User: My target is QuuD, the prophage antitermination protein Q homolog from Escherichia coli.

Target sequence: MRDIQMVLERWGAWAANNHEDVTWSSIAAGFKGLITSKVKSRPQCCDDDAMIICGCMARLKKNNSDLHDLLVDYYVVGMTFMSLAGKHCCSDGYIGKRLQKAEGIIEGMLMALDIRLEMDIVVNNSN

Starting minibinder: SVTAEDLRELAKELDREGNPVNASLVLYHIENSPEEDYDEIFKEYKKRGEKFRKLKKRRKKLLQ

Here is the predicted structure of the unmutated complex.
């Protein structure tokens, strides 16, 4: 059983931290609230897993751009349910339902294609 | 110097290459960053685009 939230958390950290240079650090000093430190501090997935998830995200963008943008805001930018509810003028319960739908769509794409991620090996060595 | 329109064009380029996530982040930077940072934003996301293209080429080669 795949933990889709853990997958998207690791992918989100990869997407947030995809920089190669100290120059990004000086922009980050000017943008301290843009991508939250909690997202940037999460464990990242490998590049191969990230490219798979990016492909799923591109398909989601074509099919439902609002759900694509929600996943980016939540997992890459690090917006809270409260901030998202305010942005969309709705309840945080509604945000939670929309997020679960988006997560389910990504999980369904992975399942339908029988995709196995490197992250899947790391996830569950517990009893 | 880099303008907001230059950044919007970069976002369109990223989206066309199959990377709408970085495209959305560029647009988010336009809304949340002072114009004095636009040159650095453009440089950063251009680099991310090049990395993405390299990773796509690597995956395509492996599938062949």

How does this design sit?

Advisor: It uses its second and third helices. On helix 2, Pro20, Val21 and Leu25 cover a largely nonpolar target patch that includes Trp11, Met57, Ala58 and Val72. On helix 3, Phe52 and Leu55 meet target Met51, while Arg48 hydrogen-bonds to the backbone of target Ala15 and Ala16. All structures and binding effects here are computed rather than measured.

User: Binder Glu44 touches target His19 and Trp24. Would Glu44→Phe make a stronger or weaker binder?

Advisor: Neither; predicted binding is comparable. The ring meets target Asn18, Trp24 and Phe31, but binder Tyr45 loses its contact with Trp24, so gains and losses may cancel. The starting design remains the parent, the best so far.

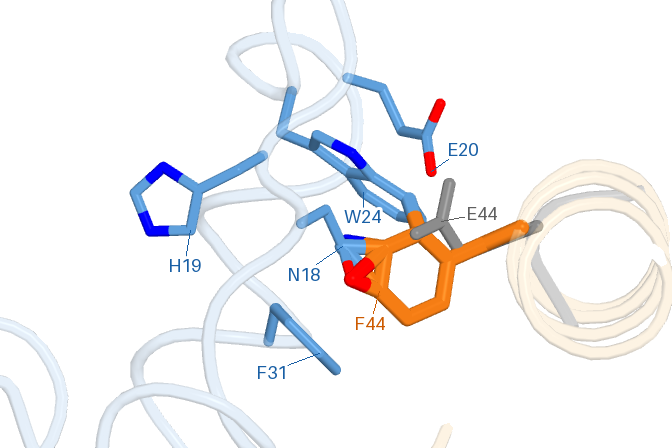
Glu44→Phe, with the old side chain gray, the new one orange, and target Asn18, His19, Trp24 and Phe31 blue. Each close-up shows one of several predicted models, with close polar atoms joined by dashes; the text follows the consensus of the predictions, so the two can differ.

User: Binder Asp37 rests against target Phe31. What does Asp37→Glu do to complex formation?

Advisor: It is predicted to leave it unaffected. The longer side chain reaches target Gly30 and hydrogen-bonds to the Phe31 backbone, perhaps merely replacing bonds to water. The parent stays.

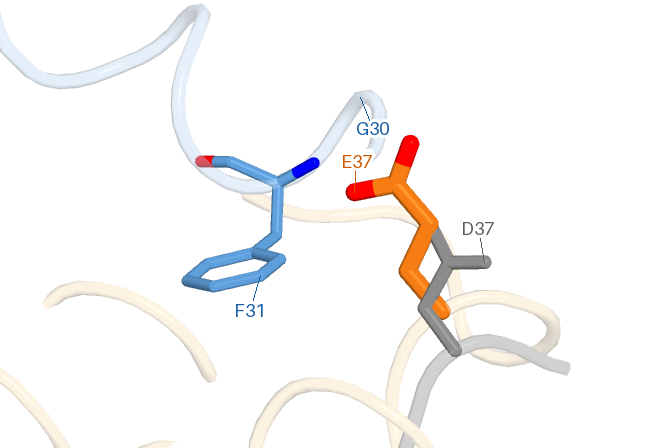
Asp37→Glu beside target Gly30 and Phe31.

User: Binder Lys51 hydrogen-bonds to target Asn18. Does Lys51→Arg damage binding?

Advisor: It doesn't; predicted binding improves slightly. Arginine trades that bond for a salt bridge with target Glu20, and its broad charged tip may suit this polar loop. This mutant becomes the parent.

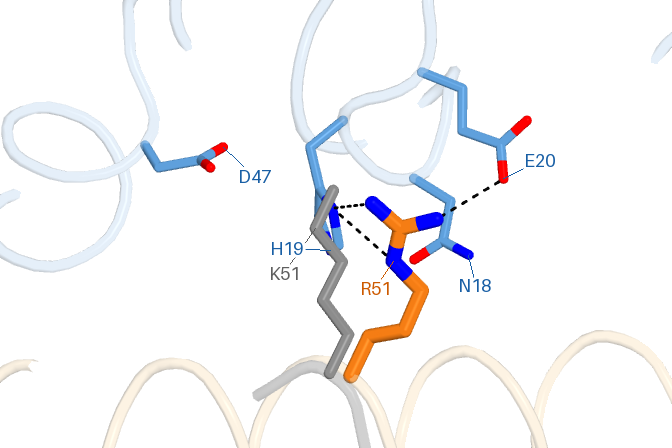
Lys51→Arg with target Asn18, His19, Glu20 and Asp47.

User: Binder Pro20 nestles against target Ala58, Lys61 and His68. Can I order Pro20→Gln without worrying about losing binding?

Advisor: No, binding is expected to drop. Glutamine keeps those neighbours, but the binder shifts. Proline's rigid ring may help seat helix 2, and the parent keeps it.

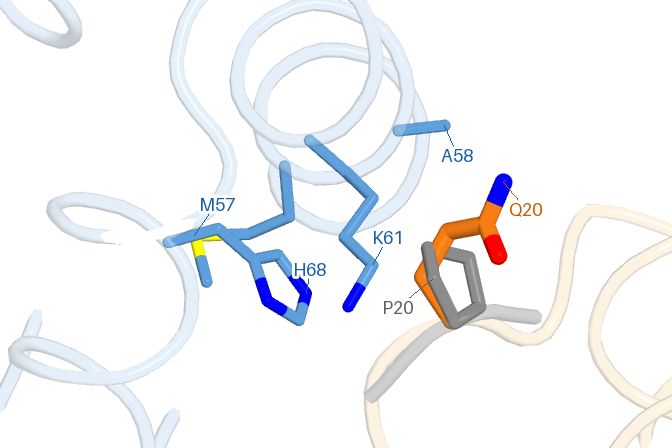
Pro20→Gln among target Met57, Ala58, Lys61 and His68.

User: Binder Lys47 only grazes target Glu20. Is Lys47→Arg stronger or weaker?

Advisor: Neither, by prediction. Arginine lies against target Val22 and the binder repositions, apparently finding an equivalent fit. The mutation is not kept.

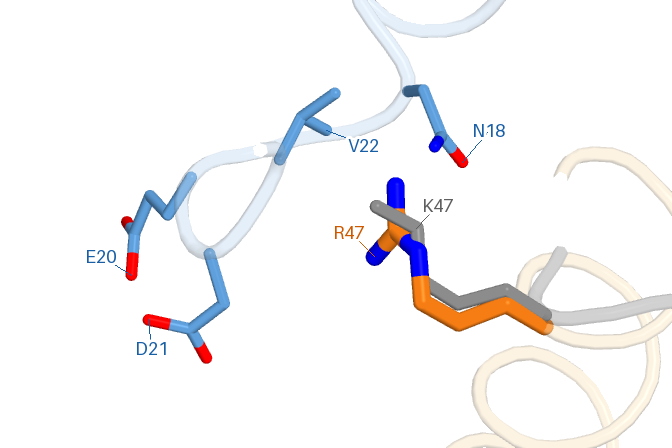
Lys47→Arg near target Asn18, Glu20, Asp21 and Val22.

User: Back at binder Pro20, against target Ala58, Lys61 and His68, how would Pro20→Val affect complex formation?

Advisor: Complex formation is predicted to be disfavoured. Valine touches the same three residues, yet the pose moves. Being compact and nonpolar seems insufficient to replace proline, which stays.

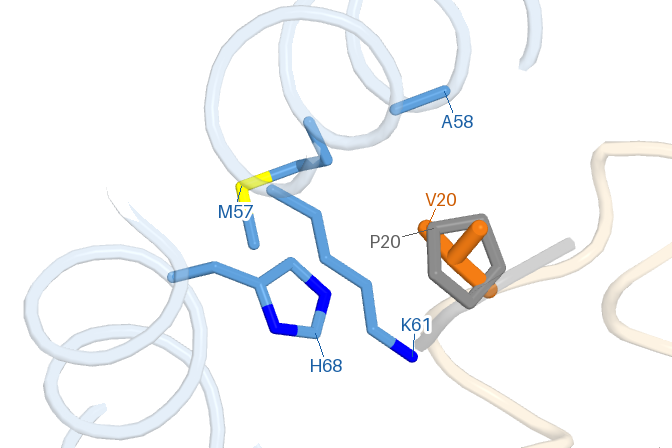
Pro20→Val among target Met57, Ala58, Lys61 and His68.

User: Does Pro20→Lys, at that same contact, damage binding?

Advisor: It does; predicted binding suffers greatly. No reliable pose emerges, so contacts cannot explain the loss. Giving up the ring while placing a positive charge near target Lys61 is a plausible cause. The parent is unchanged.

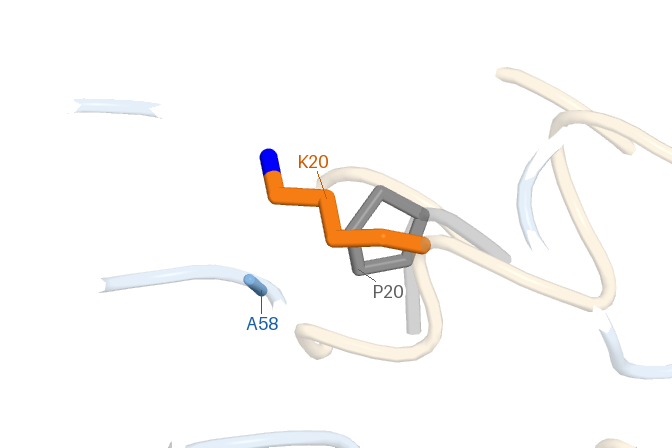
Pro20→Lys near target Ala58, with the old binder laid onto the new pose.

User: In the parent, His29 leans on target Phe31 and Leu34. Is His29→Ala safe to order?

Advisor: No, modelled binding drops. Alanine retains Leu34 but loses Phe31, and the binder shifts. A methyl group may be too small to support this target loop, so histidine stays.

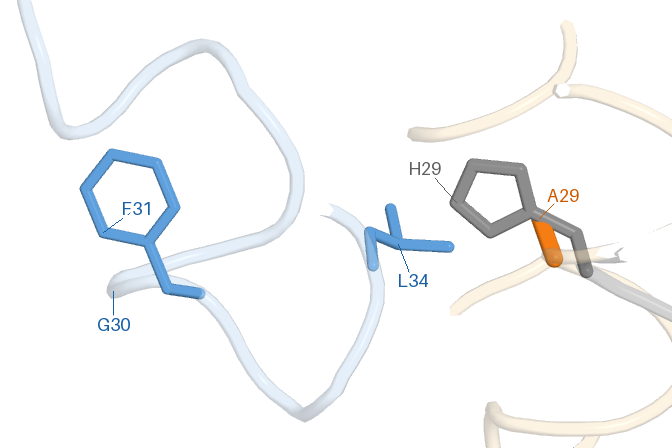
His29→Ala beside target Gly30, Phe31 and Leu34.

User: Would His29→Asn, facing those same two residues, be stronger or weaker?

Advisor: Neither; it is predicted to match the parent, which stays. Asparagine only brushes target Phe31 and Leu34, so lost packing alone cannot explain the alanine result. Some size or polarity here may be enough.

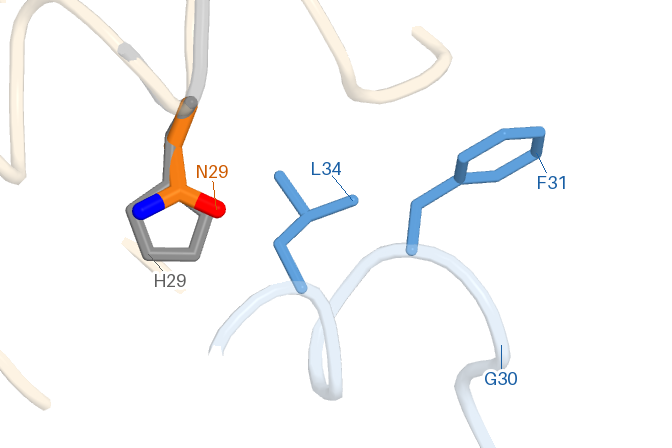
His29→Asn beside target Gly30, Phe31 and Leu34.

User: Binder Ser24 hydrogen-bonds to target Asp69. Predict the effect of Ser24→Thr.

Advisor: Complex formation is predicted to be favoured. Threonine only skims target Lys61, His68, Asp69 and Val72, so the contacts don't explain the gain. Its branched shape might steady the local fit. This mutant, which also carries Arg51, becomes the parent.

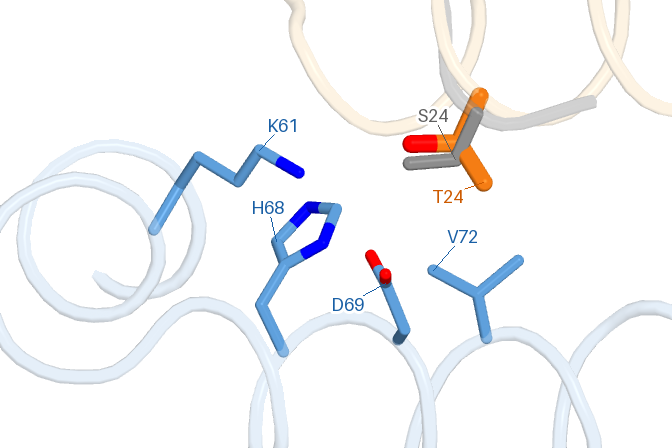
Ser24→Thr with target Lys61, His68, Asp69 and Val72.

User: Binder Tyr28 touches target Leu34 and Val77 and hydrogen-bonds to Asp73. Does Tyr28→Arg harm binding?

Advisor: It doesn't; computed binding improves. Arginine keeps the Leu34 contact and forms a salt bridge with Asp73, which probably outweighs repulsion from nearby target Lys87. Binder Thr24 now also hydrogen-bonds to target Asp69 and rests on Val72. Arg28 joins the parent.

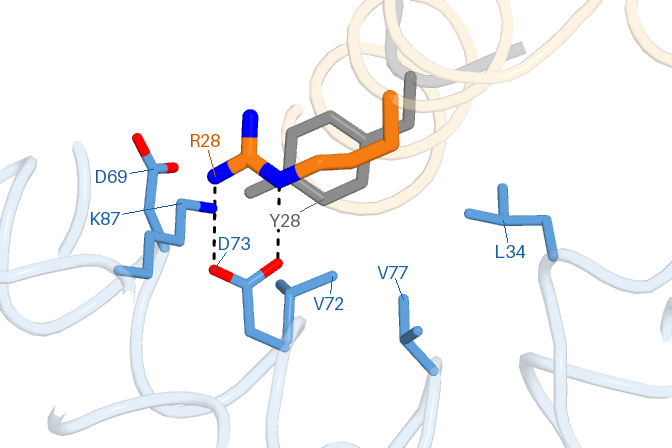
Tyr28→Arg with target Leu34, Asp73, Val77 and Lys87.

User: Binder Val21 sits against target Trp11, Met57 and Val72. Can I order Val21→Phe without losing binding?

Advisor: Yes, binding is expected to hold steady. The ring keeps Trp11 but exchanges the other two for target Trp14, Ala15 and Cys54. One set of nonpolar contacts seems as good as the other, and the parent keeps valine.

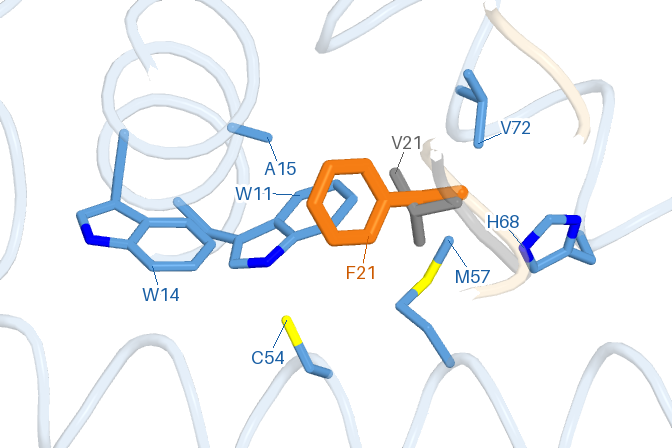
Val21→Phe among target Trp11, Trp14, Ala15, Cys54, Met57 and Val72.

User: Binder Arg51 now hydrogen-bonds to target His19 and pairs with Asp47. Would you call Arg51→His stronger or weaker?

Advisor: Neither; the prediction is much as before. Histidine settles against target Asn18 instead, while binder Asp37 gains hydrogen bonds to the target backbone at Gly30 and Phe31, possibly offsetting the lost salt bridge. Arginine stays.

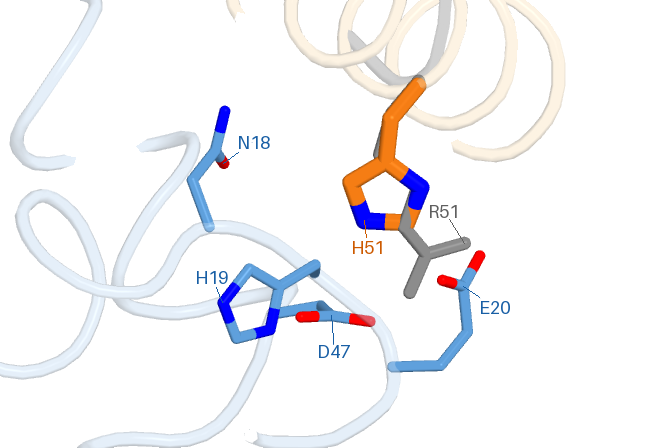
Arg51→His with target Asn18, His19, Glu20 and Asp47.

User: In this parent, Lys47 forms a salt bridge with target Glu20. What does Lys47→Arg do to complex formation now?

Advisor: It is predicted to make little difference. Arginine finds no lasting target contact, suggesting that the bridge contributes little or that changes elsewhere compensate. The parent keeps lysine.

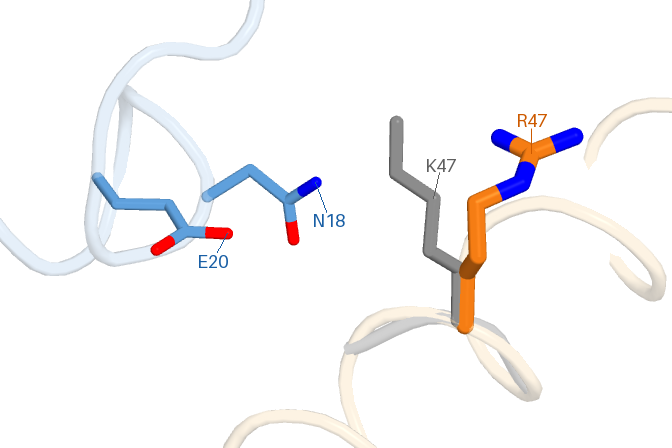
Lys47→Arg near target Asn18 and Glu20.

User: Does replacing that same bridging lysine through Lys47→Asn damage binding?

Advisor: It doesn't; modelled binding is stable. Asparagine hydrogen-bonds to target Glu20, so a positive charge appears dispensable here. The mutation is not carried forward.

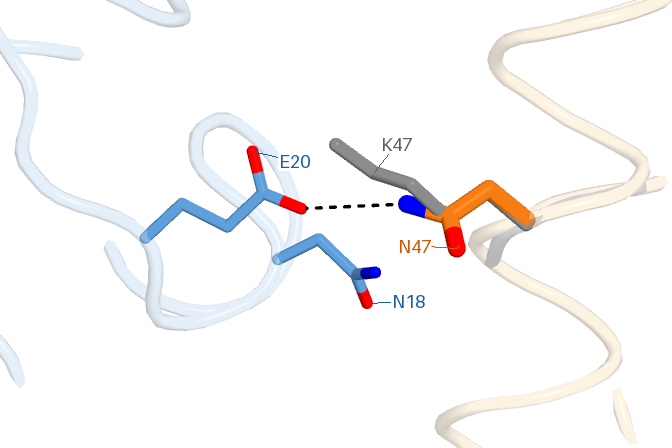
Lys47→Asn near target Asn18 and Glu20.

User: Binder Ile41 makes no consistent contact with the target. Can I order Ile41→Trp without worry?

Advisor: No, binding is predicted to drop. Tryptophan reaches target Gly30 and Phe31, but binder Glu44 loses target Phe31 and binder Arg28 loses target Leu34. The bulky ring may disturb the fit around this loop. Isoleucine stays.

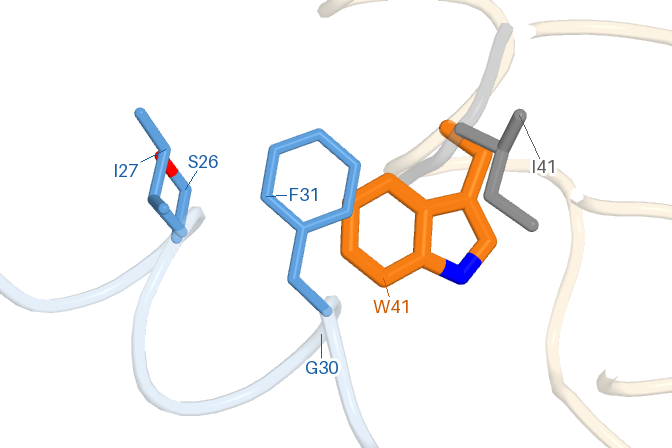
Ile41→Trp beside target Ser26, Ile27, Gly30 and Phe31.

User: Which design comes out best overall?

Advisor: The one carrying Ser24→Thr + Tyr28→Arg + Lys51→Arg. It is predicted to bind far better than the start, with a confidently modelled interface.

Final sequence: SVTAEDLRELAKELDREGNPVNATLVLRHIENSPEEDYDEIFKEYKKRGERFRKLKKRRKKLLQ

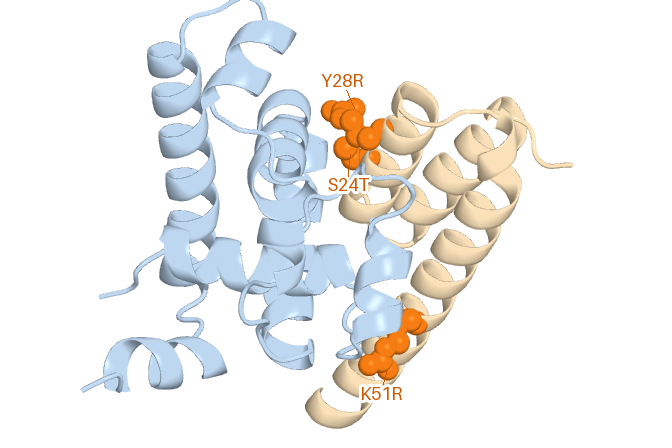
The whole complex, with the target pale blue, the binder pale orange, and Ser24→Thr + Tyr28→Arg + Lys51→Arg as orange spheres.

User: What does this target want from a binder?

Advisor: The predictions favour a nonpolar core bordered by partners for the target's acidic residues. On binder helix 2, that means proline at 20, a hydrophobic residue at 21 (valine or phenylalanine), threonine at 24 facing target Asp69, and arginine at 28 facing target Asp73. Position 29 accepts histidine or asparagine.

On binder helix 3, arginine at 51 has a slight predicted edge over lysine, although histidine does comparably. Positions 37, 44 and 47 tolerate the substitutions tried. Binder Leu25, Phe52 and Leu55 supply nonpolar packing and Arg48 grips the target backbone, but no mutant tests them.

The predictions argue against replacing binder Pro20, shrinking position 29 to alanine, or putting tryptophan at 41. They also suggest judging any new contact together with the contacts it displaces.